Substitutions in a minibinder against YbaQ

The target is the putative HTH-type transcriptional regulator YbaQ from Stappiaceae.

Target sequence: MIEDMYLQPLNMSMADLAKVISPCPSAAEQLLSDDIYITAELALCLARAFDTTAQFWINMQVHYDMQQALVSPDFQAVLDRIKPIVEAGKPIQSTDNI

Starting minibinder, 66 residues: QSFSMKDYFKAPIIAPLVFKRLKKQADEDGDDSEEDIRKKLKEILKKLLPDFSPEFIDNVIENLFQ

Predicted starting complex, target first:
Amino acid sequence: MIEDMYLQPLNMSMADLAKVISPCPSAAEQLLSDDIYITAELALCLARAFDTTAQFWINMQVHYDMQQALVSPDFQAVLDRIKPIVEAGKPIQSTDNI
Amino acid sequence: QSFSMKDYFKAPIIAPLVFKRLKKQADEDGDDSEEDIRKKLKEILKKLLPDFSPEFIDNVIENLFQ
Repeated sequence: MIEDMYLQPLNMSMADLAKVISPCPSAAEQLLSDDIYITAELALCLARAFDTTAQFWINMQVHYDMQQALVSPDFQAVLDRIKPIVEAGKPIQSTDNI
Repeated sequence: QSFSMKDYFKAPIIAPLVFKRLKKQADEDGDDSEEDIRKKLKEILKKLLPDFSPEFIDNVIENLFQ
């Protein structure tokens, strides 16, 4: 394993990446914001830049959002107040929600 | 324990770059299976991203191979 061959990607700044995706200036602006959020547009741009699927980037955003929500005690208190739809003893028919 | 999005974003940025280099090296060597690439990728990412759990690193890797 040659760590020196893999350290060059770590020198890429967000400004360098924004230049790569600059043909989509809204995605580049989003990437440079202090609160990066991976929209579908940004995910498609990053997919081209990194030779990945766009779904990879969407999945990473969803994972982050889930982790942030799960560690919030205030939000856990809100979730505890939400009751399942079948709470009144009347089960929901399986075909109605698809 | 929570990461800012900026710190979290390091892992999804670094992982595909390392993966691309590992695939290029495997092609030049003519021999690395997907399993070998996954193992090398995990070992490298654990060293480059020491603040991330092994479980999270596994999740990033699994999403690269989709």

All structures and outcomes here are computed predictions, and none has been confirmed by experiment.

1. The starting minibinder is the first working design, and its Val60, in helix 3, rests against target Phe56. Should Val60→Thr be a priority when choosing binders to make? No, predicted binding falls sharply. Threonine still reaches that ring, though binder Asn63 loses target Met60. The shapes are similar, so the likely cost is a hydroxyl in a nonpolar contact.

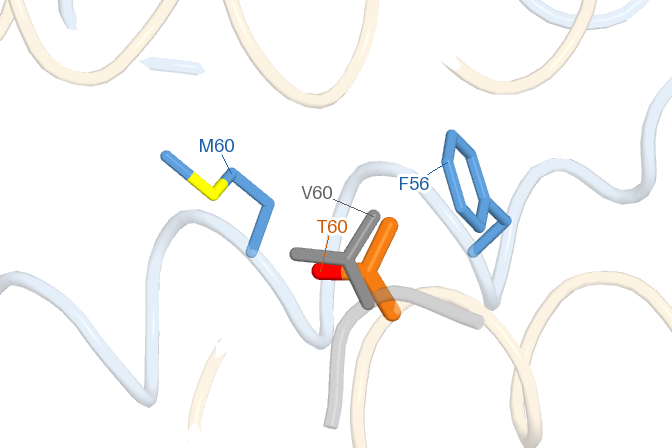
Val60→Thr near target Phe56 and Met60, with the old side chain gray, the new one orange and target residues blue. Throughout, dashed lines are the polar contacts of just the one model drawn; the text counts only contacts that most of the models share.

2. Binder Ser2, in a loop, grazes target Gln68, while Pro12, in helix 1, contacts target Phe56, Trp57 and Met60. Is predicted binding better after Ser2→Asn + Pro12→Met? No, it is about the same, and neither is kept. Asn2 has no steady partner and Met12 retains only Met60. A new contact between binder Met5 and target Gln61 may partly compensate.

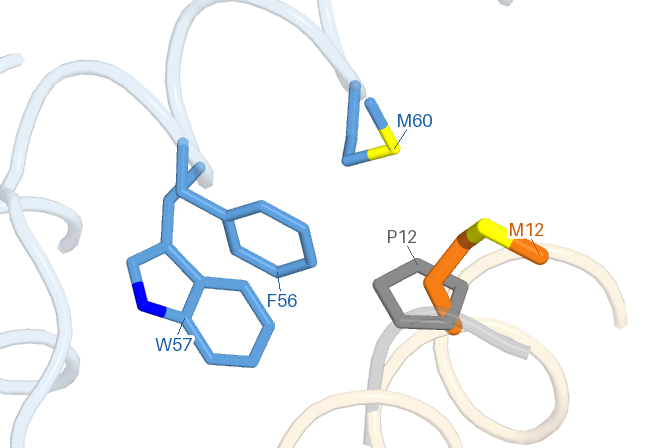
Pro12→Met with target Phe56, Trp57 and Met60.

3. In helix 1, binder Tyr8 lies against target Met60 and Tyr64 and hydrogen-bonds to the Met60 backbone, while Val18 has no steady target contact. Is modelled binding tighter or looser after Tyr8→Met + Val18→Met? Much looser, and the binder can no longer be placed reliably. Losing the tyrosine's ring and hydroxyl is a plausible cause, but this trial cannot separate the substitutions.

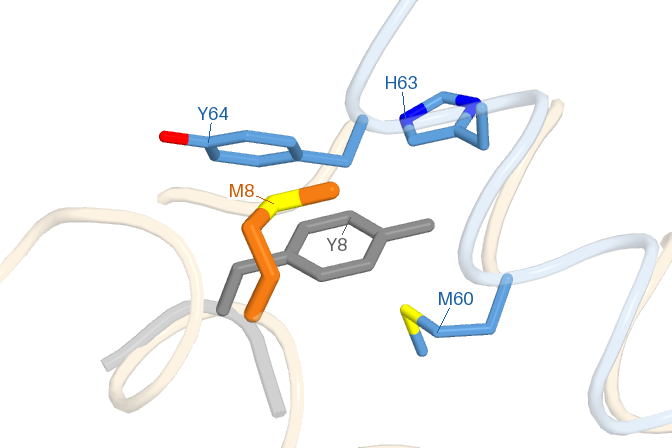
Tyr8→Met with target Met60, His63 and Tyr64.

4. Further along helix 1, binder Leu22 makes no lasting target contact and Gln25 only brushes target Ile2. Would Leu22→Val + Gln25→Glu disrupt binding? No, predicted binding improves, and both substitutions enter the working design. Both new residues touch target Tyr6, Glu25 also hydrogen-bonds to it, and binder Leu48 gains target Leu10. Engaging Tyr6 may help, though neither substitution can be credited alone.

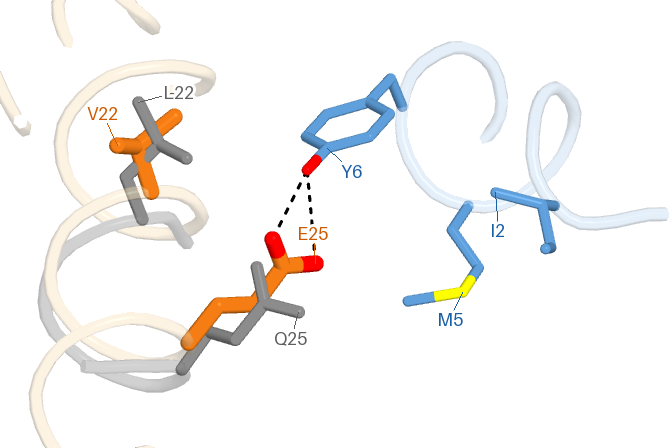
Leu22→Val + Gln25→Glu with target Ile2, Met5 and Tyr6.

5. Binder Lys42, in helix 2, has no regular partner on the target. How does predicted affinity change with Lys42→Arg? It holds steady, so lysine stays. Arginine keeps the positive charge and also stays clear of the target. Binder Arg21 loses its hydrogen bond to the target Met5 backbone, at no apparent cost.

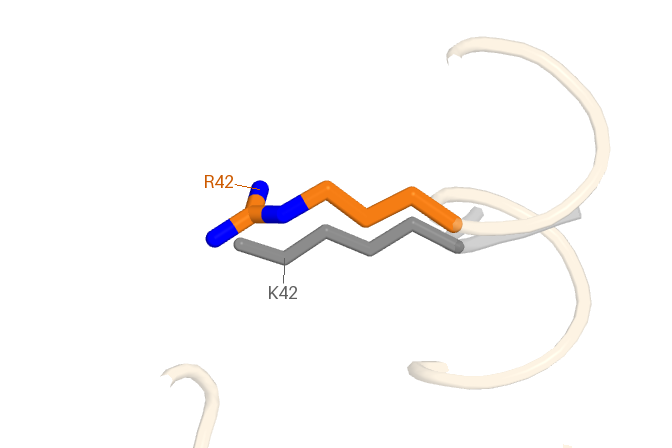
Lys42→Arg, with no target residue close enough to draw.

6. Binder Glu55, in helix 3, also lacks a steady target contact. Does Glu55→Asp weaken or strengthen predicted binding? Neither, and the working design is unchanged. Aspartate finds no partner either, and shortening an acidic side chain outside the interface presumably matters little.

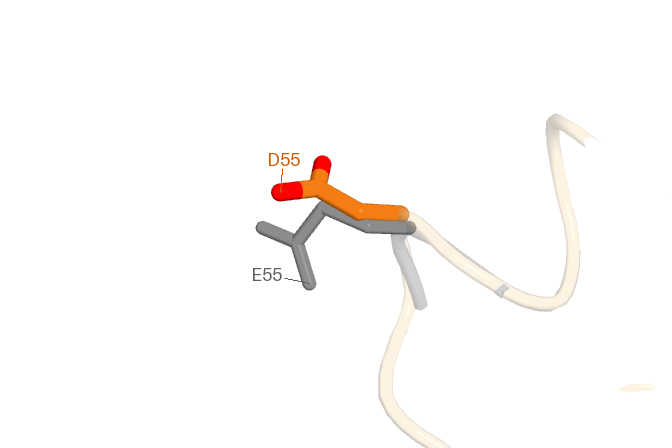
Glu55→Asp, with no target residue near enough to show.

7. Binder Phe9, in helix 1, nestles among target Met14, Leu31, Ile38 and Trp57. Does Phe9→Asp deserve priority? No, predicted binding drops steeply, leaving no dependable model of the complex. The likely reason is that a small charged group can neither fill this hydrophobic pocket nor easily shed its water to enter it.

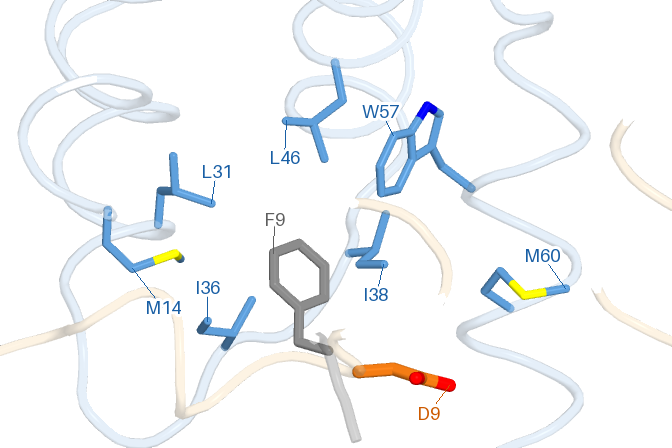
Phe9→Asp, laid onto the earlier design's pose, with target Met14, Leu31, Ile36, Ile38, Leu46, Trp57 and Met60.

8. Binder Asn59, in helix 3, only skims target Met60 and His63. Is binding expected to be better after Asn59→Ala, or not? It is predicted to be far worse. Alanine still skims His63, and so small a change in contacts does not explain the result.

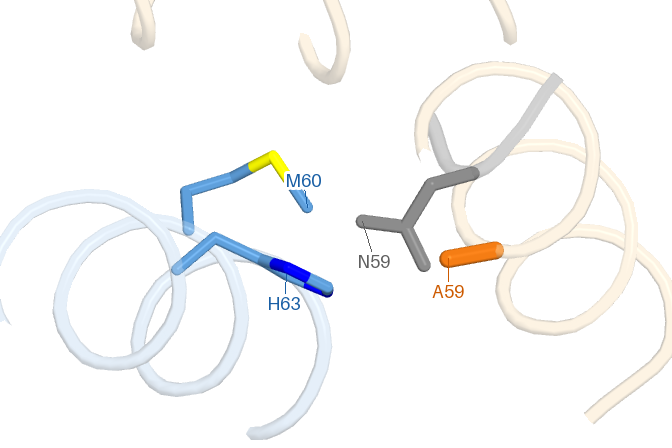
Asn59→Ala with target Met60 and His63.

9. Binder Tyr8 sits against target Met60 and Tyr64, here hydrogen-bonding to both the Met60 backbone and His63. Does the model give tighter or looser binding after Tyr8→Ala? Far looser. Alanine keeps only Tyr64, and a new contact between binder Asn59 and target His63 does not make up the loss. This isolates Tyr8 as important, probably for its broad ring and its hydrogen bonding.

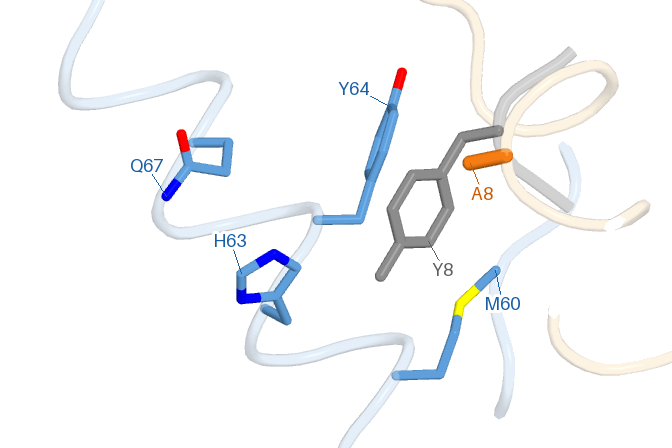
Tyr8→Ala with target Met60, His63, Tyr64 and Gln67.

10. Binder Ile14, in helix 1, leans on target Leu10. Would Ile14→Glu disrupt binding? Yes, predicted binding weakens. Glutamate still touches Leu10, but its carboxylate is probably a poor match for a hydrocarbon side chain. A contact can survive while its chemistry worsens.

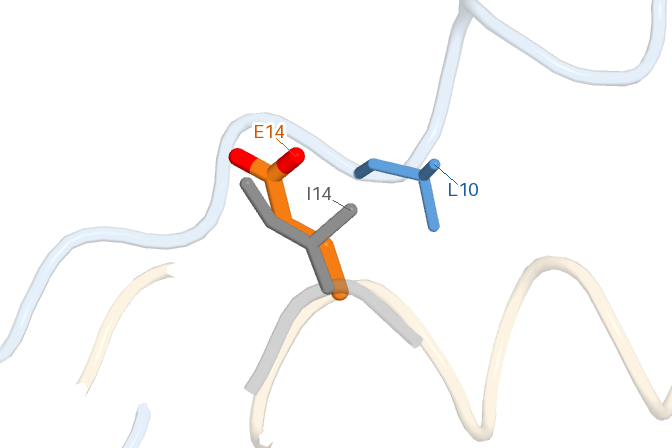
Ile14→Glu with target Leu10.

11. Binder Ile44, in helix 2, meets target Tyr6, and Leu64, in helix 3, meets target Phe56. What happens to predicted affinity with Ile44→Gln + Leu64→Ile? It falls. Gln44 leaves Tyr6, while Ile64 stays on Phe56. The binder shifts, breaking the backbone hydrogen bonds from its Phe3 and Met5 to target Tyr64, as well as the bond from its Tyr8 to target Met60. That shift may explain the decline, but either substitution could cause it.

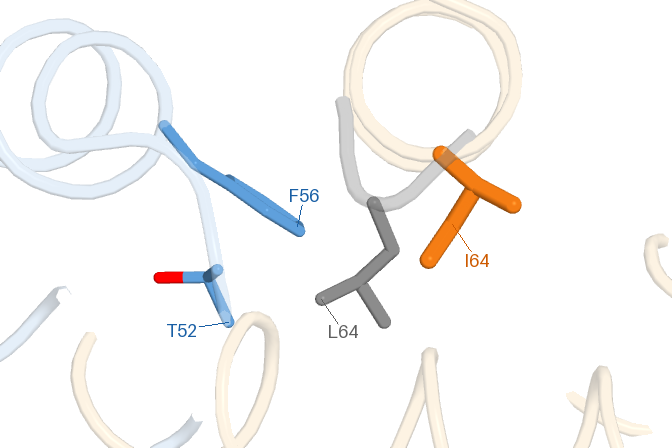
Leu64→Ile with target Thr52 and Phe56.

12. Binder Leu17, in helix 1, fits against target Pro9 and Phe50. Does Leu17→Trp weaken or strengthen binding? The prediction is that it weakens it. Tryptophan keeps Pro9 but loses Phe50, and binder Arg21 loses its bond to the target Met5 backbone. The rigid double ring may be too bulky here.

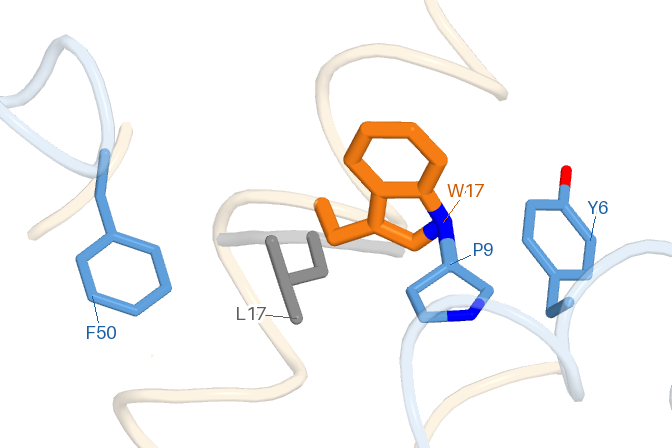
Leu17→Trp with target Tyr6, Pro9 and Phe50.

13. With binder Leu17 still against target Pro9 and Phe50, should Leu17→Phe be prioritized? No, predicted binding declines. Phenylalanine keeps both partners and adds target Leu10, but binder Arg21, Glu25 and Leu48 lose interactions with target Met5, Tyr6 and Leu10, respectively. Taken with the tryptophan result, this suggests that an aromatic ring fits less well than leucine, even when it touches more.

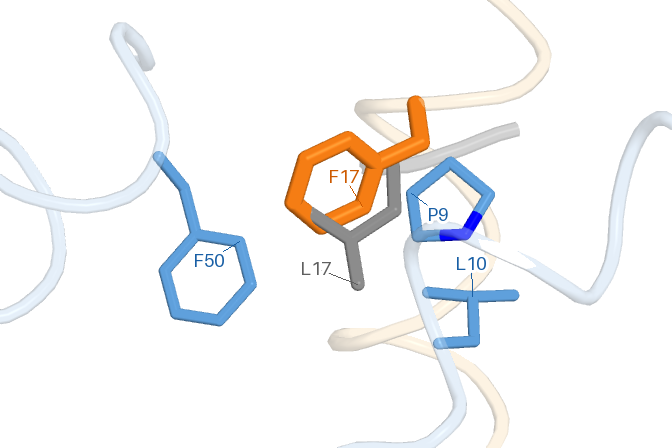
Leu17→Phe with target Pro9, Leu10 and Phe50.

14. Binder Pro16, within helix 1, contacts target Phe50, Thr52 and Phe56. Is predicted binding better after Pro16→Val? Yes, and valine joins the working design. It keeps those partners and adds target Trp57. Binder Lys20 trades a salt bridge with target Asp51 for a hydrogen bond to the Phe50 backbone, while binder Arg21 and Leu48 lose target Met5 and Leu10. Valine probably fills this aromatic patch better, and it supplies the helical backbone NH that proline lacks.

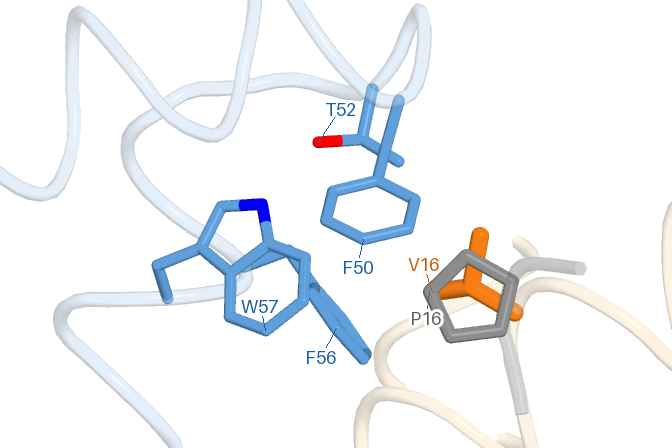
Pro16→Val with target Phe50, Thr52, Phe56 and Trp57.

15. Binder Ile44 touches target Tyr6, whereas Glu62, in helix 3, has no stable target contact. Is computed binding tighter or looser after Ile44→Val + Glu62→Tyr? Neither, really, and the pair is not kept. Neither new residue holds a target contact, and binder Leu17 and Val60 slip off target Pro9 and Phe56. The contacts do not explain why these losses cost so little.

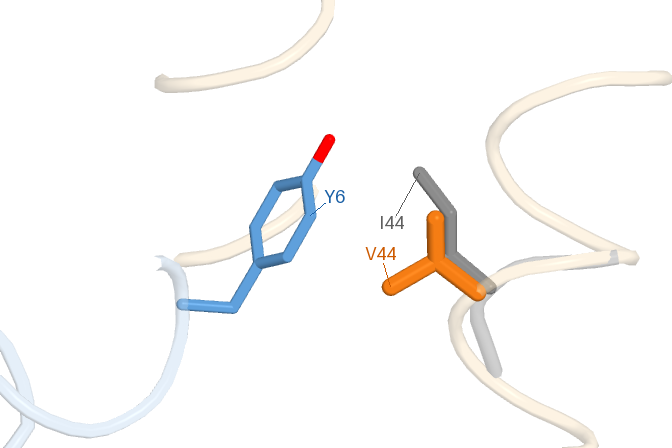
Ile44→Val with target Tyr6.

16. With Val16 in place, binder Tyr8 still contacts target Met60 and Tyr64 and bonds to the Met60 backbone. Would Tyr8→Ala disrupt binding in this setting? Yes, predicted binding is again far weaker. Alanine retains only Tyr64, and binder Leu17 loses target Pro9. Binder Arg21 and Leu48 pick up target Met5 and Glu3, but these gains apparently cannot replace the tyrosine.

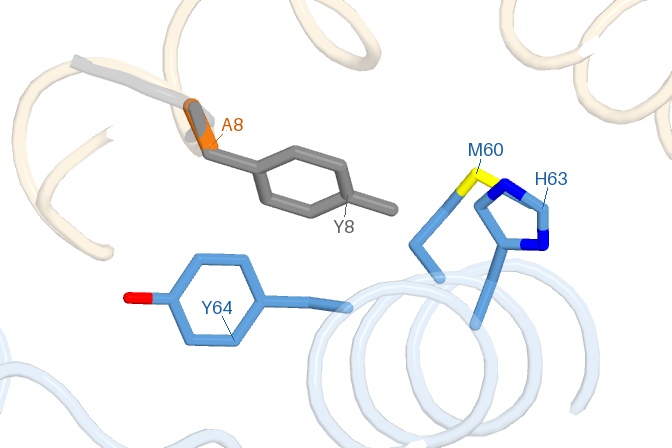
Tyr8→Ala with target Met60, His63 and Tyr64.

17. Binder Val16 sits among target Phe50, Thr52, Phe56 and Trp57. How does predicted affinity respond to Val16→Glu? It falls. Glutamate keeps Phe50 and Thr52 but loses Phe56 and Trp57, and binder Val60 also leaves target Phe56. Glutamate has a backbone NH too, so valine's advantage over proline more likely comes from its nonpolar fit.

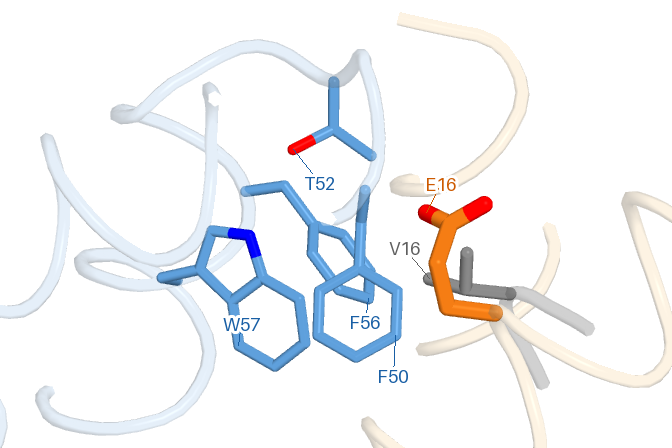
Val16→Glu with target Phe50, Thr52, Phe56 and Trp57.

18. Binder Ile44 rests on target Tyr6. Does Ile44→Val alone weaken or strengthen predicted binding? Neither, so isoleucine stays. Valine reaches Tyr6 this time, though binder Leu17 loses target Pro9. Since the outcome is similar whether or not valine touches Tyr6, that contact seems to contribute little.

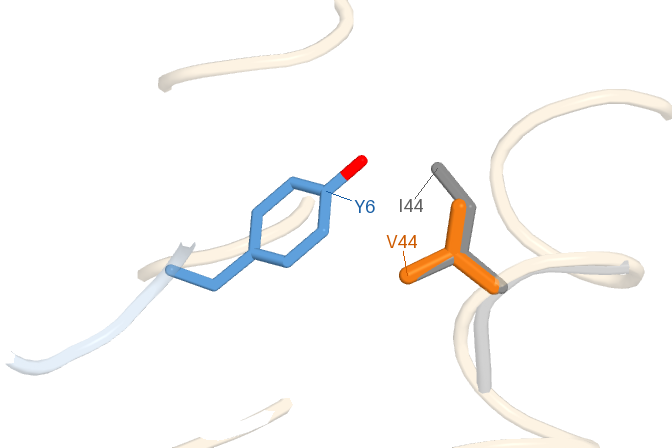
Ile44→Val beside target Tyr6.

19. Binder Glu25 now only grazes target Met5 and Tyr6. Should Glu25→Asp be a priority? There is no particular reason, since predicted binding is about the same, and glutamate stays. The shorter aspartate has no steady target contact, suggesting that this design depends little on Glu25 reaching Tyr6.

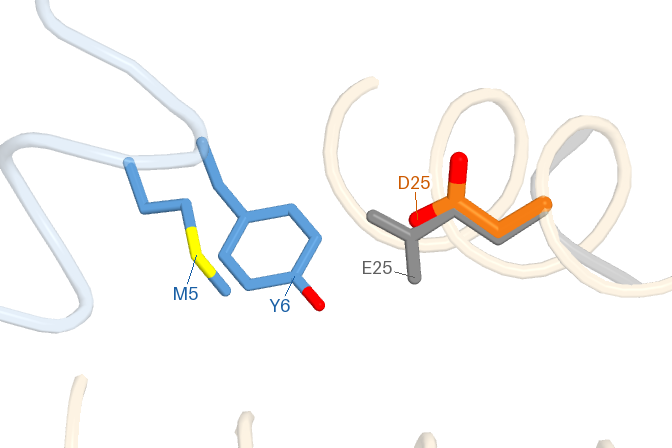
Glu25→Asp with target Met5 and Tyr6.

The best design overall carries Pro16→Val + Leu22→Val + Gln25→Glu. It is predicted to bind better than the starting minibinder, and its interface is modelled with confidence.

Final sequence: QSFSMKDYFKAPIIAVLVFKRVKKEADEDGDDSEEDIRKKLKEILKKLLPDFSPEFIDNVIENLFQ

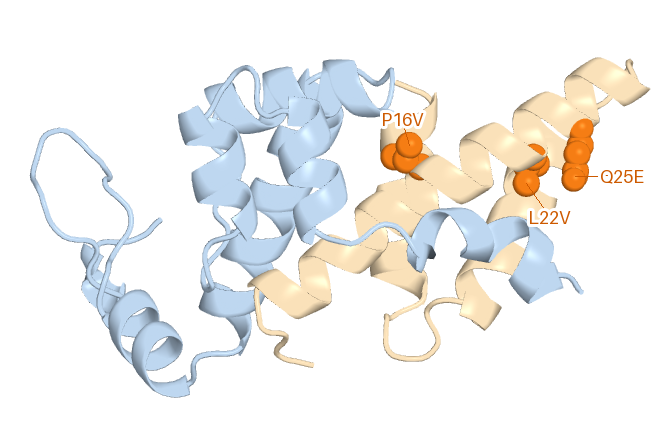
The whole final complex, with the target pale blue, the binder pale orange and the side chains that differ from the start as orange spheres.

The predictions favor a largely hydrophobic face on the binder's helix 1. They call for a large nonpolar side chain such as Phe9 in the pocket formed by target Met14, Leu31, Ile38 and Trp57, and for Tyr8 to cover target Met60 and Tyr64 while hydrogen-bonding to the Met60 backbone. Aliphatic residues suit the neighboring positions: Ile14 on target Leu10, Val16 against target Phe50, Phe56 and Trp57, and Leu17 on target Pro9 and Phe50. Binder Phe3 and Met5 add backbone hydrogen bonds to target Tyr64, though their importance is not tested separately.

In helix 3, the predictions favor nonpolar Val60 against target Phe56 and, for reasons the contacts leave unclear, keeping binder Asn59. Val22 and Glu25 are favored as a pair, although neither holds a firm target contact in the final model. Conservative substitutions are tolerated at binder positions 25, 42, 44 and 55. The changes to avoid are acidic residues at 9, 14 or 16, aromatic rings at 17, threonine at 60, and trimming 8 or 59 to alanine.